# Fitting an antibody to a clostridial TIR domain-containing protein

The starting design is an antibody Fv that sits on loops and helices of a TIR domain-containing protein from an unclassified Clostridium.

Target: MIDIFLSYSSYDKFNINIMDDNLSPLSSKYNIWYYDQNSKITMEEVLEKLNYTDLFILVVSNYSLNSKYVQKEIDHAIQLTKEGQIRGLYSILIDKSIDISSDDRLPNYLKEKIFSVNSSVEISKIIEWIARDY

Starting design: VH: QVQLVQSGAEVKKPGASVKVSCKASGYSFLDLVIHWVRQAPGQRLEWMGWITSNDGGTKYSQKFQGRVTITRDTSASTAYMELSSLRSEDTAVYYCAGHTSLEPLENTFAYWGQGTLVTVSS VL: DIQMTQSPSTLSASVGDRVTITCRASQSIDDDLAWYQQKPGKAPKLLIYDASTLYSGVPSRFSGSGSGTEFTLTISSLQPDDFATYYCQQGHSEPFTFGQGTKVEIK

This is the structural model for those sequences.
Amino acid sequence: MIDIFLSYSSYDKFNINIMDDNLSPLSSKYNIWYYDQNSKITMEEVLEKLNYTDLFILVVSNYSLNSKYVQKEIDHAIQLTKEGQIRGLYSILIDKSIDISSDDRLPNYLKEKIFSVNSSVEISKIIEWIARDY
Amino acid sequence: QVQLVQSGAEVKKPGASVKVSCKASGYSFLDLVIHWVRQAPGQRLEWMGWITSNDGGTKYSQKFQGRVTITRDTSASTAYMELSSLRSEDTAVYYCAGHTSLEPLENTFAYWGQGTLVTVSS
Amino acid sequence: DIQMTQSPSTLSASVGDRVTITCRASQSIDDDLAWYQQKPGKAPKLLIYDASTLYSGVPSRFSGSGSGTEFTLTISSLQPDDFATYYCQQGHSEPFTFGQGTKVEIK
């Protein structure tokens, strides 16, 4: 079963609607992990989860790109990709005002495979699209 | 730069509701994250919830879930906090506070309104 | 809930003194700690975020340190404007919680 790390800002939770209804149909095929703001886990524990991750998927917004936690997750995921542990890095753009190609907050590794969405329903379809090749 | 101006003090009876406004200026309202925080007399500050002004997404402290509603009116550059079923222990100063979406200040309060005293007495 | 405990509750000091306030979290909050100053009748003012990062416009006599469960706010040379109540706040996990405060009074 493929392990997917969904990196996002909790300020985007309403927009991406990552509640059980949208991601629940995928749970029989994929292990999708995402941060729960009610959780009391440490950053060290979050980064340890990345050590077992096959796919890193970033939800891109001003909130996520300015998040210290998301930036640490990105840095660790890139390092694990260079080491061959993480098999794919993907970006899902939810904020149309961001020009990803020129945005210095996003490393080039995450500018290569980009999807744009207008609704939270599209996020689960994109995750399934990505994961089918793994 | 960012200025948050709140509505005036209110006196309420137990069981009533109160709605406090927080008008933003000096920055784009759609790029603000606004939290609500209260402080009872002589007590520590207590977080109540937040709203993202651009999409109206909210999160509430479990303590206030079911009694608090946070909304915004983008045309008025104003956020609102409504607290229902008021009790005497809800007597406090209520603050709106927050940061811009471009600041790395997650769950941290860079800008504060002046506070709104809500007194609940029988 | 993550409990935040400050010490001391009250501190008497003179202008020019070095002042240290501590904040302890009931479990690790990484570096997700902010410090605020509050004067009577006024809203809190952000001093430090991410445990040690000085907020824009705050005088350099203020500094913060710590990570995990133990944090300190230091005022290197107390000024008349610094007599106030200070609060720590964790932004790590909901609900976001504040310490009970430390009142710094003139000696």

H: and L: mark the antibody's heavy and light chains, each numbered sequentially; unprefixed residues are the target's. The heavy chain surrounds Tyr11 and reaches Tyr63. The light chain follows the loop from Tyr35 to Thr42 and forms salt bridges with Lys68.

All structures and binding effects here are computed estimates, untested by experiment. Each variant is compared with the template, the best design so far.

## 1. What does H:Leu32Asp do?

H:Leu32, in CDR-H1, only grazes Tyr63.

Prediction: The replacement is harmful. Aspartate grazes Tyr63 too, so the contacts do not explain the decline.

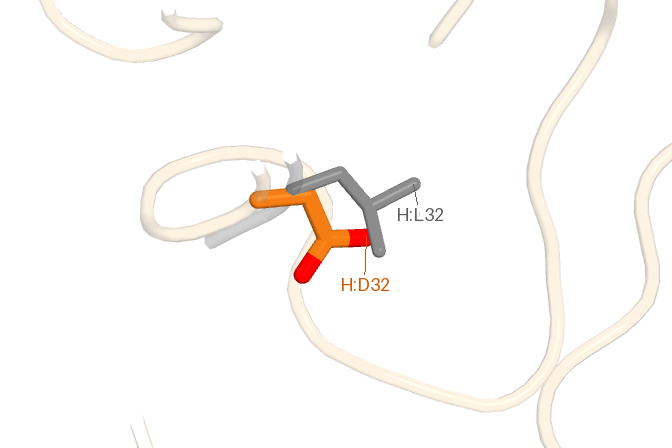
H:Leu32Asp, with no target residue near enough to draw; close-ups show old side chains gray, new ones orange and target residues blue. Each close-up shows one of several predicted models, with close polar atoms joined by dashes; the discussion ignores those that don't recur across predictions.

## 2. What follows from H:Trp50Tyr, H:Asp55Asn and H:His99Ile?

In CDR-H2, H:Trp50 packs against Ser10 and Tyr11, and H:Asp55 hydrogen-bonds to Asn15. H:His99, in CDR-H3, packs against and hydrogen-bonds to Tyr11.

Prediction: This variant is more likely to bind, by the model, and becomes the template. H:Tyr50 and H:Ile99 pack against Tyr11, H:Asn55 meets Phe14, and H:Thr52 now bonds to Tyr11's backbone. The fit around Tyr11 may improve, though no replacement can be credited alone.

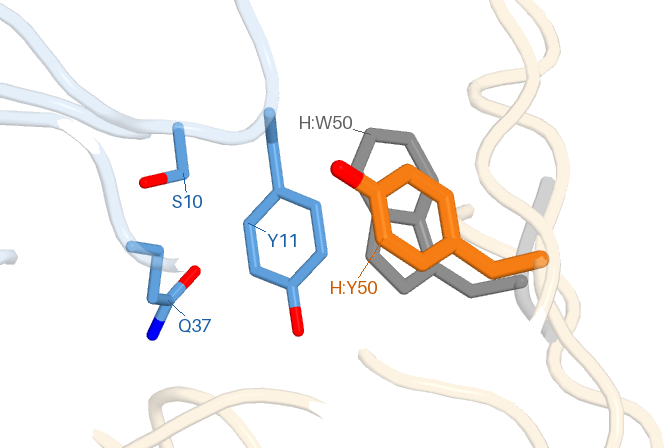
H:Trp50Tyr beside Ser10, Tyr11 and Gln37.

## 3. How about H:Asn55Leu, H:Asn107Ile and L:Phe96Tyr?

H:Asn55 rests on Phe14, H:Asn107 hydrogen-bonds to Tyr11, and L:Phe96 brushes Gln37.

Prediction: Together they are harmful. H:Ile107 merely packs against Tyr11, H:Leu55 skims Asn15, and L:Tyr96 has no stable contact. Losing hydrogen bonds to Tyr11 may contribute.

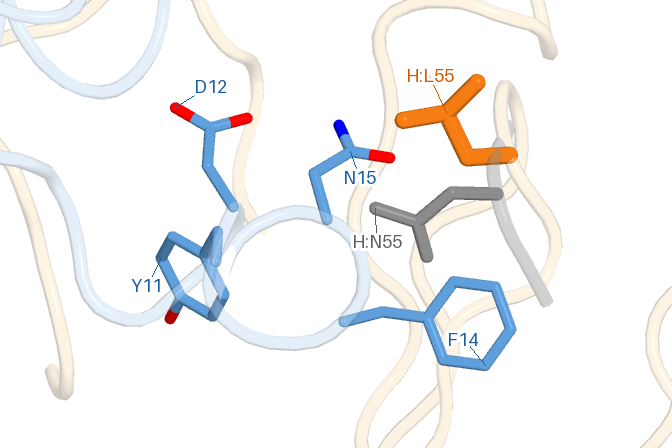
H:Asn55Leu near Tyr11, Phe14 and Asn15.

## 4. What comes of H:Ser101Ala, H:Pro104Phe and L:Phe96Trp?

In CDR-H3, H:Ser101 packs against Tyr63 and bonds through its backbone to Asn66, which H:Pro104 grazes. L:Phe96 brushes Gln37.

Prediction: The combination is helpful and becomes the template. H:Ala101 preserves serine's contacts, H:Phe104 nestles among Tyr11, Tyr63, Asn66 and Ser67, and L:Trp96 packs against Gln37. The larger rings plausibly fill empty space, although their contributions are not separated here.

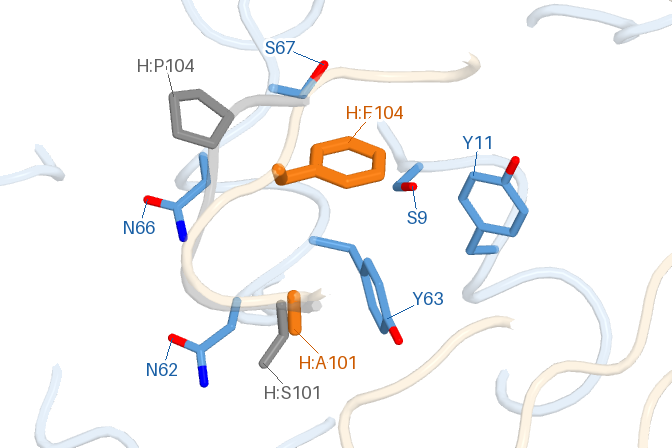
H:Pro104Phe and H:Ser101Ala among Tyr11, Tyr63, Asn66 and Ser67.

## 5. What does H:Phe104Met change?

The phenylalanine contacts Tyr11, Tyr63, Asn66 and Ser67.

Prediction: Binding becomes less likely, by the model. Methionine keeps these neighbors except Ser67. A flexible chain probably fits beside the tyrosines less snugly than a flat ring.

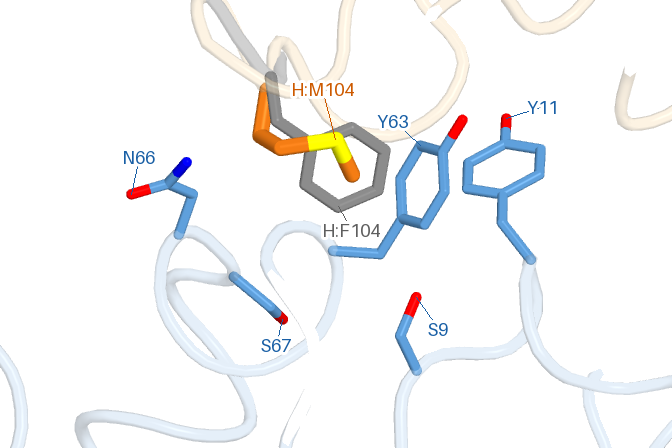
H:Phe104Met beside Tyr11, Tyr63, Asn66 and Ser67.

## 6. What about H:Tyr50Trp, H:Asn55Asp and H:Phe104Pro?

These restore starting residues. H:Tyr50 packs against Tyr11 and bonds to Gln37; H:Asn55 touches Phe14 and bonds to Asn15; H:Phe104 lies against Tyr11 and Tyr63.

Prediction: The set is very harmful. The Gln37 and Asn15 hydrogen bonds disappear, and proline only grazes Asn66. Lost polar contacts and lost ring packing may both matter.

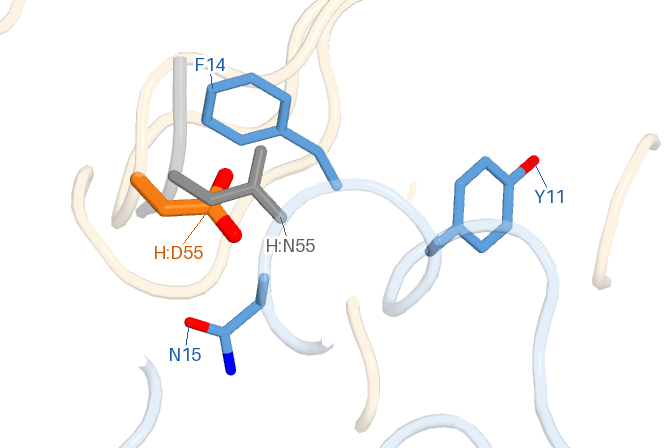
H:Asn55Asp near Tyr11, Phe14 and Asn15.

## 7. How does H:Phe104Arg fare?

The template's ring sits among Tyr11, Tyr63, Asn66 and Ser67.

Prediction: By the model, this variant is much less likely to bind. Arginine packs only against Asn66. Its charge probably suits this aromatic site poorly, especially with positive Lys68 nearby.

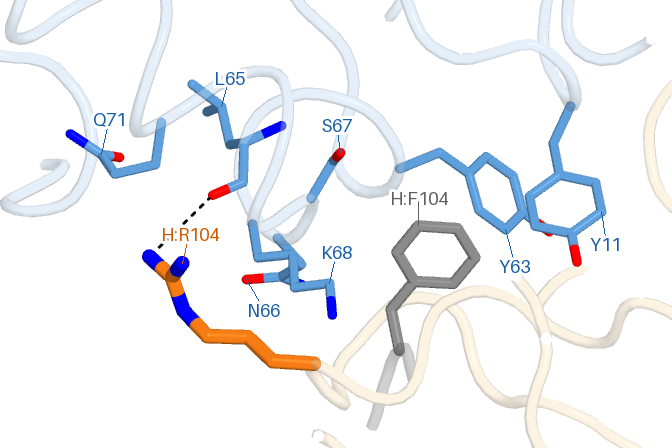
H:Phe104Arg near Tyr11, Tyr63, Asn66 and Lys68.

## 8. What do H:Asn55Tyr, H:Gly57Tyr and L:Asp30Ile bring?

H:Asn55 engages Phe14 and Asn15, while H:Gly57 skims Phe14. L:Asp30 packs against Thr42 and Met43 and bonds to the latter's backbone.

Prediction: They are strongly harmful. H:Tyr57 reaches Asn15, but H:Tyr55 only brushes the target's Ile94, and L:Ile30 grazes Met43 and Tyr69. Light-chain contacts with Tyr35 and Lys40 also drop away, suggesting that the bulkier residues shift the antibody.

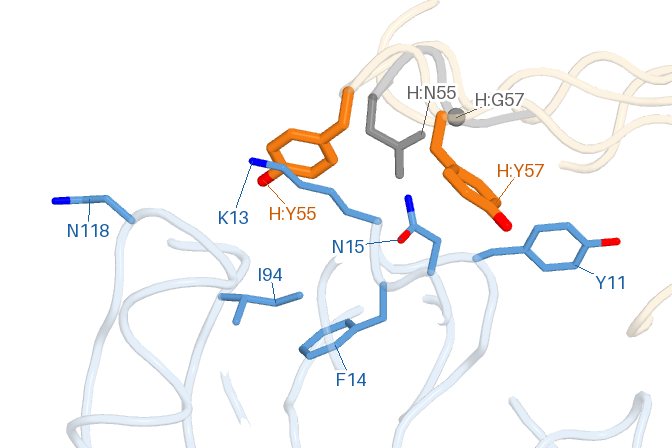
H:Asn55Tyr and H:Gly57Tyr around Phe14, Asn15 and Ile94.

## 9. What happens with H:Val33Met?

H:Val33, in CDR-H1, packs against Tyr11 and Tyr63.

Prediction: Binding is far less likely, by the model. Methionine touches the same tyrosines, and H:Asn55 stops packing against Asn15. These contacts explain little; the longer side chain may crowd the site.

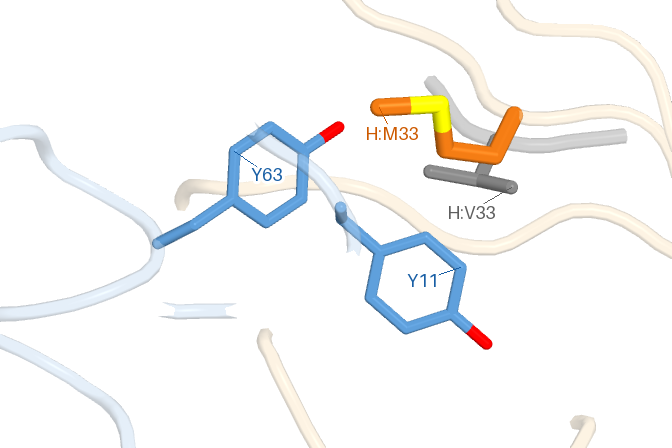
H:Val33Met with Tyr11 and Tyr63.

## 10. How do H:Thr58Asn, H:Glu106Gln and L:Asp50His play out?

H:Thr58 has no lasting target contact. H:Glu106 packs along Ser67, Lys68 and Tyr69, bonding to Ser67 and Lys68's backbone. L:Asp50 forms a salt bridge with Lys68.

Prediction: The trio is very harmful. H:Gln106 and L:His50 merely pack against Lys68, and H:Asn58 stays uninvolved. Removing negative charge around the lysine is a likely cause.

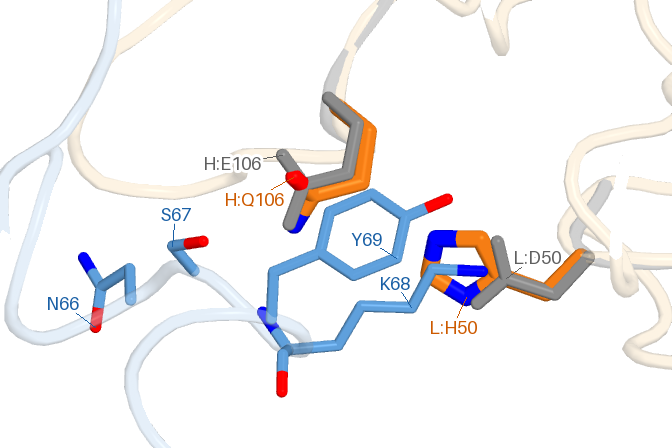
H:Glu106Gln and L:Asp50His near Ser67, Lys68 and Tyr69.

## 11. What is the effect of H:Tyr50Lys?

The tyrosine packs against Tyr11 and hydrogen-bonds to Gln37.

Prediction: This variant is much less likely to bind, by the model. Its placement is too uncertain to assign contacts. A flexible, charged chain may substitute poorly for a ring beside Tyr11.

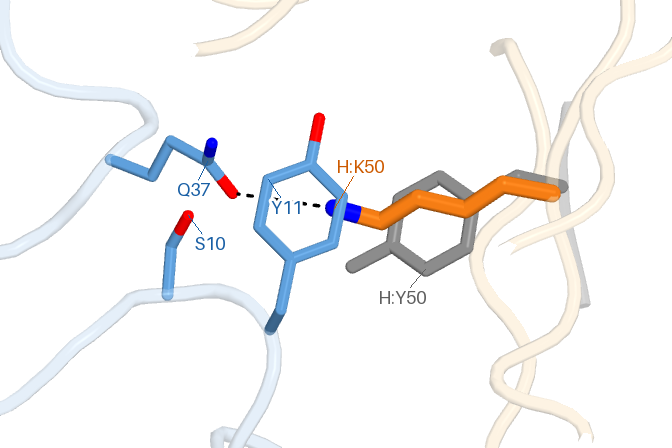
H:Tyr50Lys with Ser10, Tyr11 and Gln37.

## 12. Where does L:Glu94Ala lead?

L:Glu94, in CDR-L3, packs against Gln37 and hydrogen-bonds to it, including backbone to backbone.

Prediction: The replacement is helpful and enters the template. Alanine keeps the backbone pairing and adds a backbone bond to Asn38, while H:Tyr50 and H:Lys59 now pack against Gln37. The smaller side chain may let this loop settle closer.

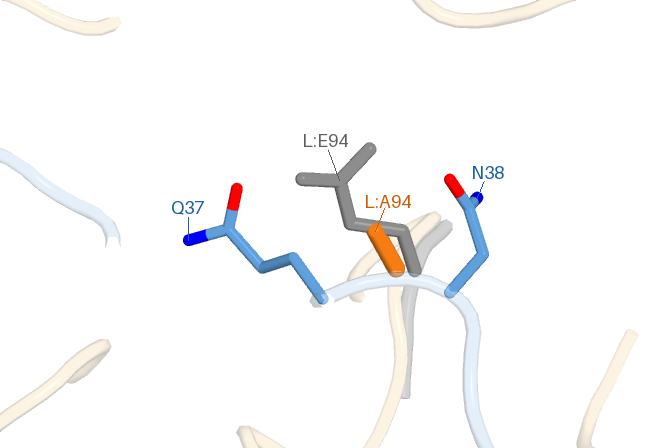
L:Glu94Ala beside Gln37 and Asn38.

## 13. What results from H:Tyr50Trp, H:Ala101Ser and H:Phe104Pro?

H:Tyr50 contacts Tyr11 and Gln37, H:Ala101 contacts Tyr63 and Asn66, and H:Phe104 lies against Tyr11, Tyr63, Asn66 and Ser67.

Prediction: These reversions make binding less likely, by the model. Tryptophan and serine retain their predecessors' contacts, tryptophan adding Ser10, but proline only brushes Asn66. The missing phenyl ring is the likeliest explanation.

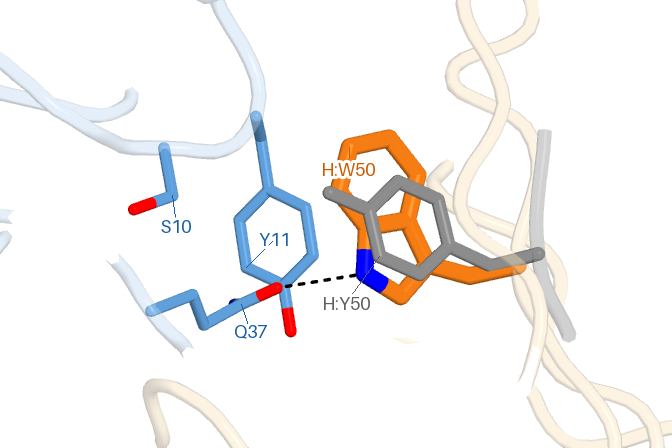
H:Tyr50Trp next to Ser10, Tyr11 and Gln37.

## 14. And H:Ile99Leu, H:Phe104Pro and L:Trp96Leu?

H:Ile99 and H:Phe104 both pack against Tyr11, the latter also reaching Tyr63, Asn66 and Ser67. L:Trp96 rests on Gln37.

Prediction: The combination is severely harmful. H:Leu99 still meets Tyr11, but H:Pro104 skims Asn66 and L:Leu96 makes no consistent contact. Removing both aromatic side chains probably leaves gaps.

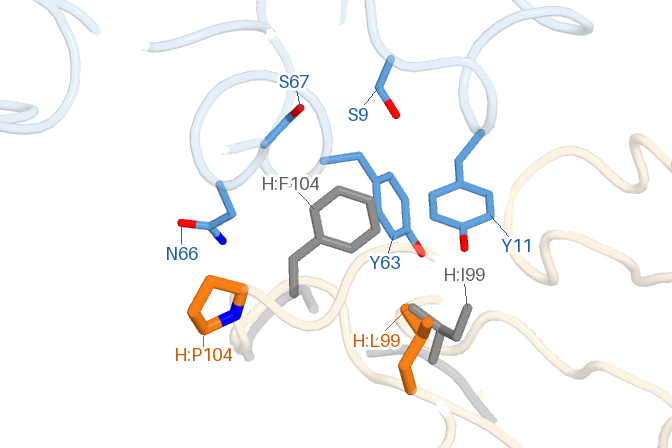
H:Phe104Pro and H:Ile99Leu near Tyr11, Tyr63 and Asn66.

## 15. What do H:Leu102Pro, L:Ser93Thr and L:Ala94Asn do?

H:Leu102 packs against Asn62. L:Ser93 touches Lys40 and bonds to the backbones of Asn38 and Ser39, while L:Ala94's backbone bonds to Gln37 and Asn38.

Prediction: By the model, binding becomes far less likely. L:Thr93 and L:Asn94 both lose their Asn38 hydrogen bonds, and H:Pro102 just grazes Asn66. Extra bulk may disturb the loop pairing, or proline may distort CDR-H3.

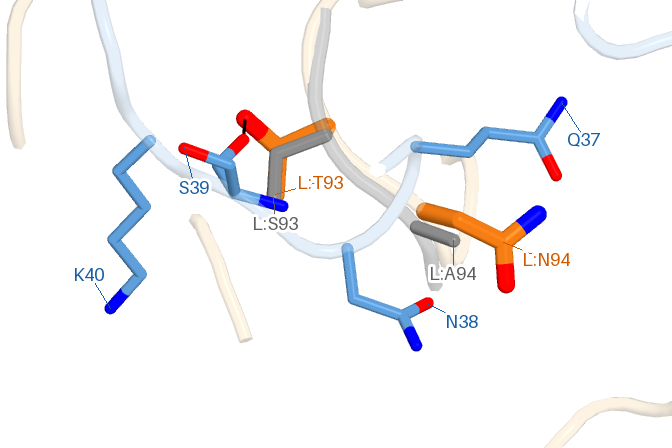
L:Ser93Thr and L:Ala94Asn along Gln37, Asn38, Ser39 and Lys40.

## 16. How do H:Gly57Leu, L:Asp31Gly and L:His92Leu compare?

H:Gly57 skims Phe14, and L:Asp31 forms a salt bridge with Lys68. L:His92 packs against Lys40 and bonds to Tyr35 and the backbones of Lys40 and Ile41.

Prediction: This set is harmful. H:Leu57 gains packing against Lys13 and Phe14, but the salt bridge goes, and L:Leu92 keeps only the Tyr35 bond and Lys40 packing. The polar losses seem to outweigh the gain.

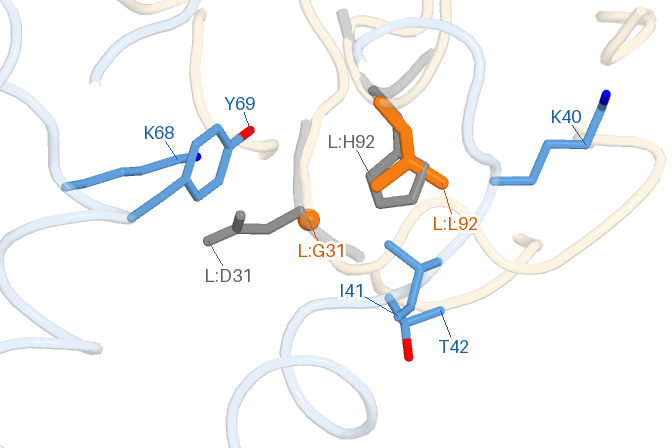
L:His92Leu and L:Asp31Gly near Lys40, Ile41 and Lys68.

## 17. What does H:Asp31Leu mean for binding?

This heavy-chain aspartate lightly brushes Tyr63.

Prediction: The replacement is harmless but brings no clear gain, so the template stands. Leucine bonds to Tyr63 through its backbone, suggesting that the side chain matters little.

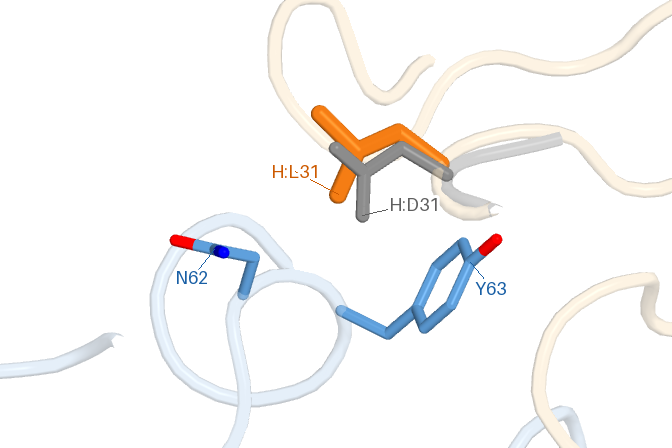
H:Asp31Leu near Asn62 and Tyr63.

## What does this target want from a binder?

The best design is variant 12, which is much more likely to bind than the start, by the model, and has a confidently predicted interface. It carries H:Trp50Tyr, H:Asp55Asn, H:His99Ile, H:Ser101Ala, H:Pro104Phe, L:Glu94Ala and L:Phe96Trp.

Final design: VH: QVQLVQSGAEVKKPGASVKVSCKASGYSFLDLVIHWVRQAPGQRLEWMGYITSNNGGTKYSQKFQGRVTITRDTSASTAYMELSSLRSEDTAVYYCAGITALEFLENTFAYWGQGTLVTVSS VL: DIQMTQSPSTLSASVGDRVTITCRASQSIDDDLAWYQQKPGKAPKLLIYDASTLYSGVPSRFSGSGSGTEFTLTISSLQPDDFATYYCQQGHSAPWTFGQGTKVEIK

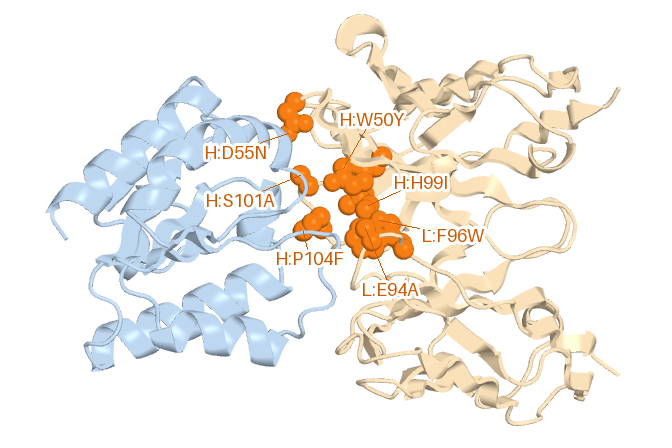
The final complex, with the target pale blue, the antibody pale orange and changed side chains as orange spheres.

Around Tyr11 and Tyr63, the predictions favor close packing from aromatic H:Phe104 and H:Tyr50 and compact H:Val33. Along Gln37 and Asn38, they favor small L:Ala94, whose backbone pairs with the target.

With less certainty, since these positions changed only in groups, they favor acidic L:Asp31, L:Asp50 and H:Glu106 around Lys68, and aromatic L:Trp96 against Gln37. The same holds for hydrogen bonding from H:Asn55, H:Asn107, L:Asp30, L:His92 and L:Ser93.

They argue against positive charge at H:50 or H:104, losing the H:104 ring, methionine at H:33, aspartate at H:32, and trading these polar contacts for hydrophobic bulk.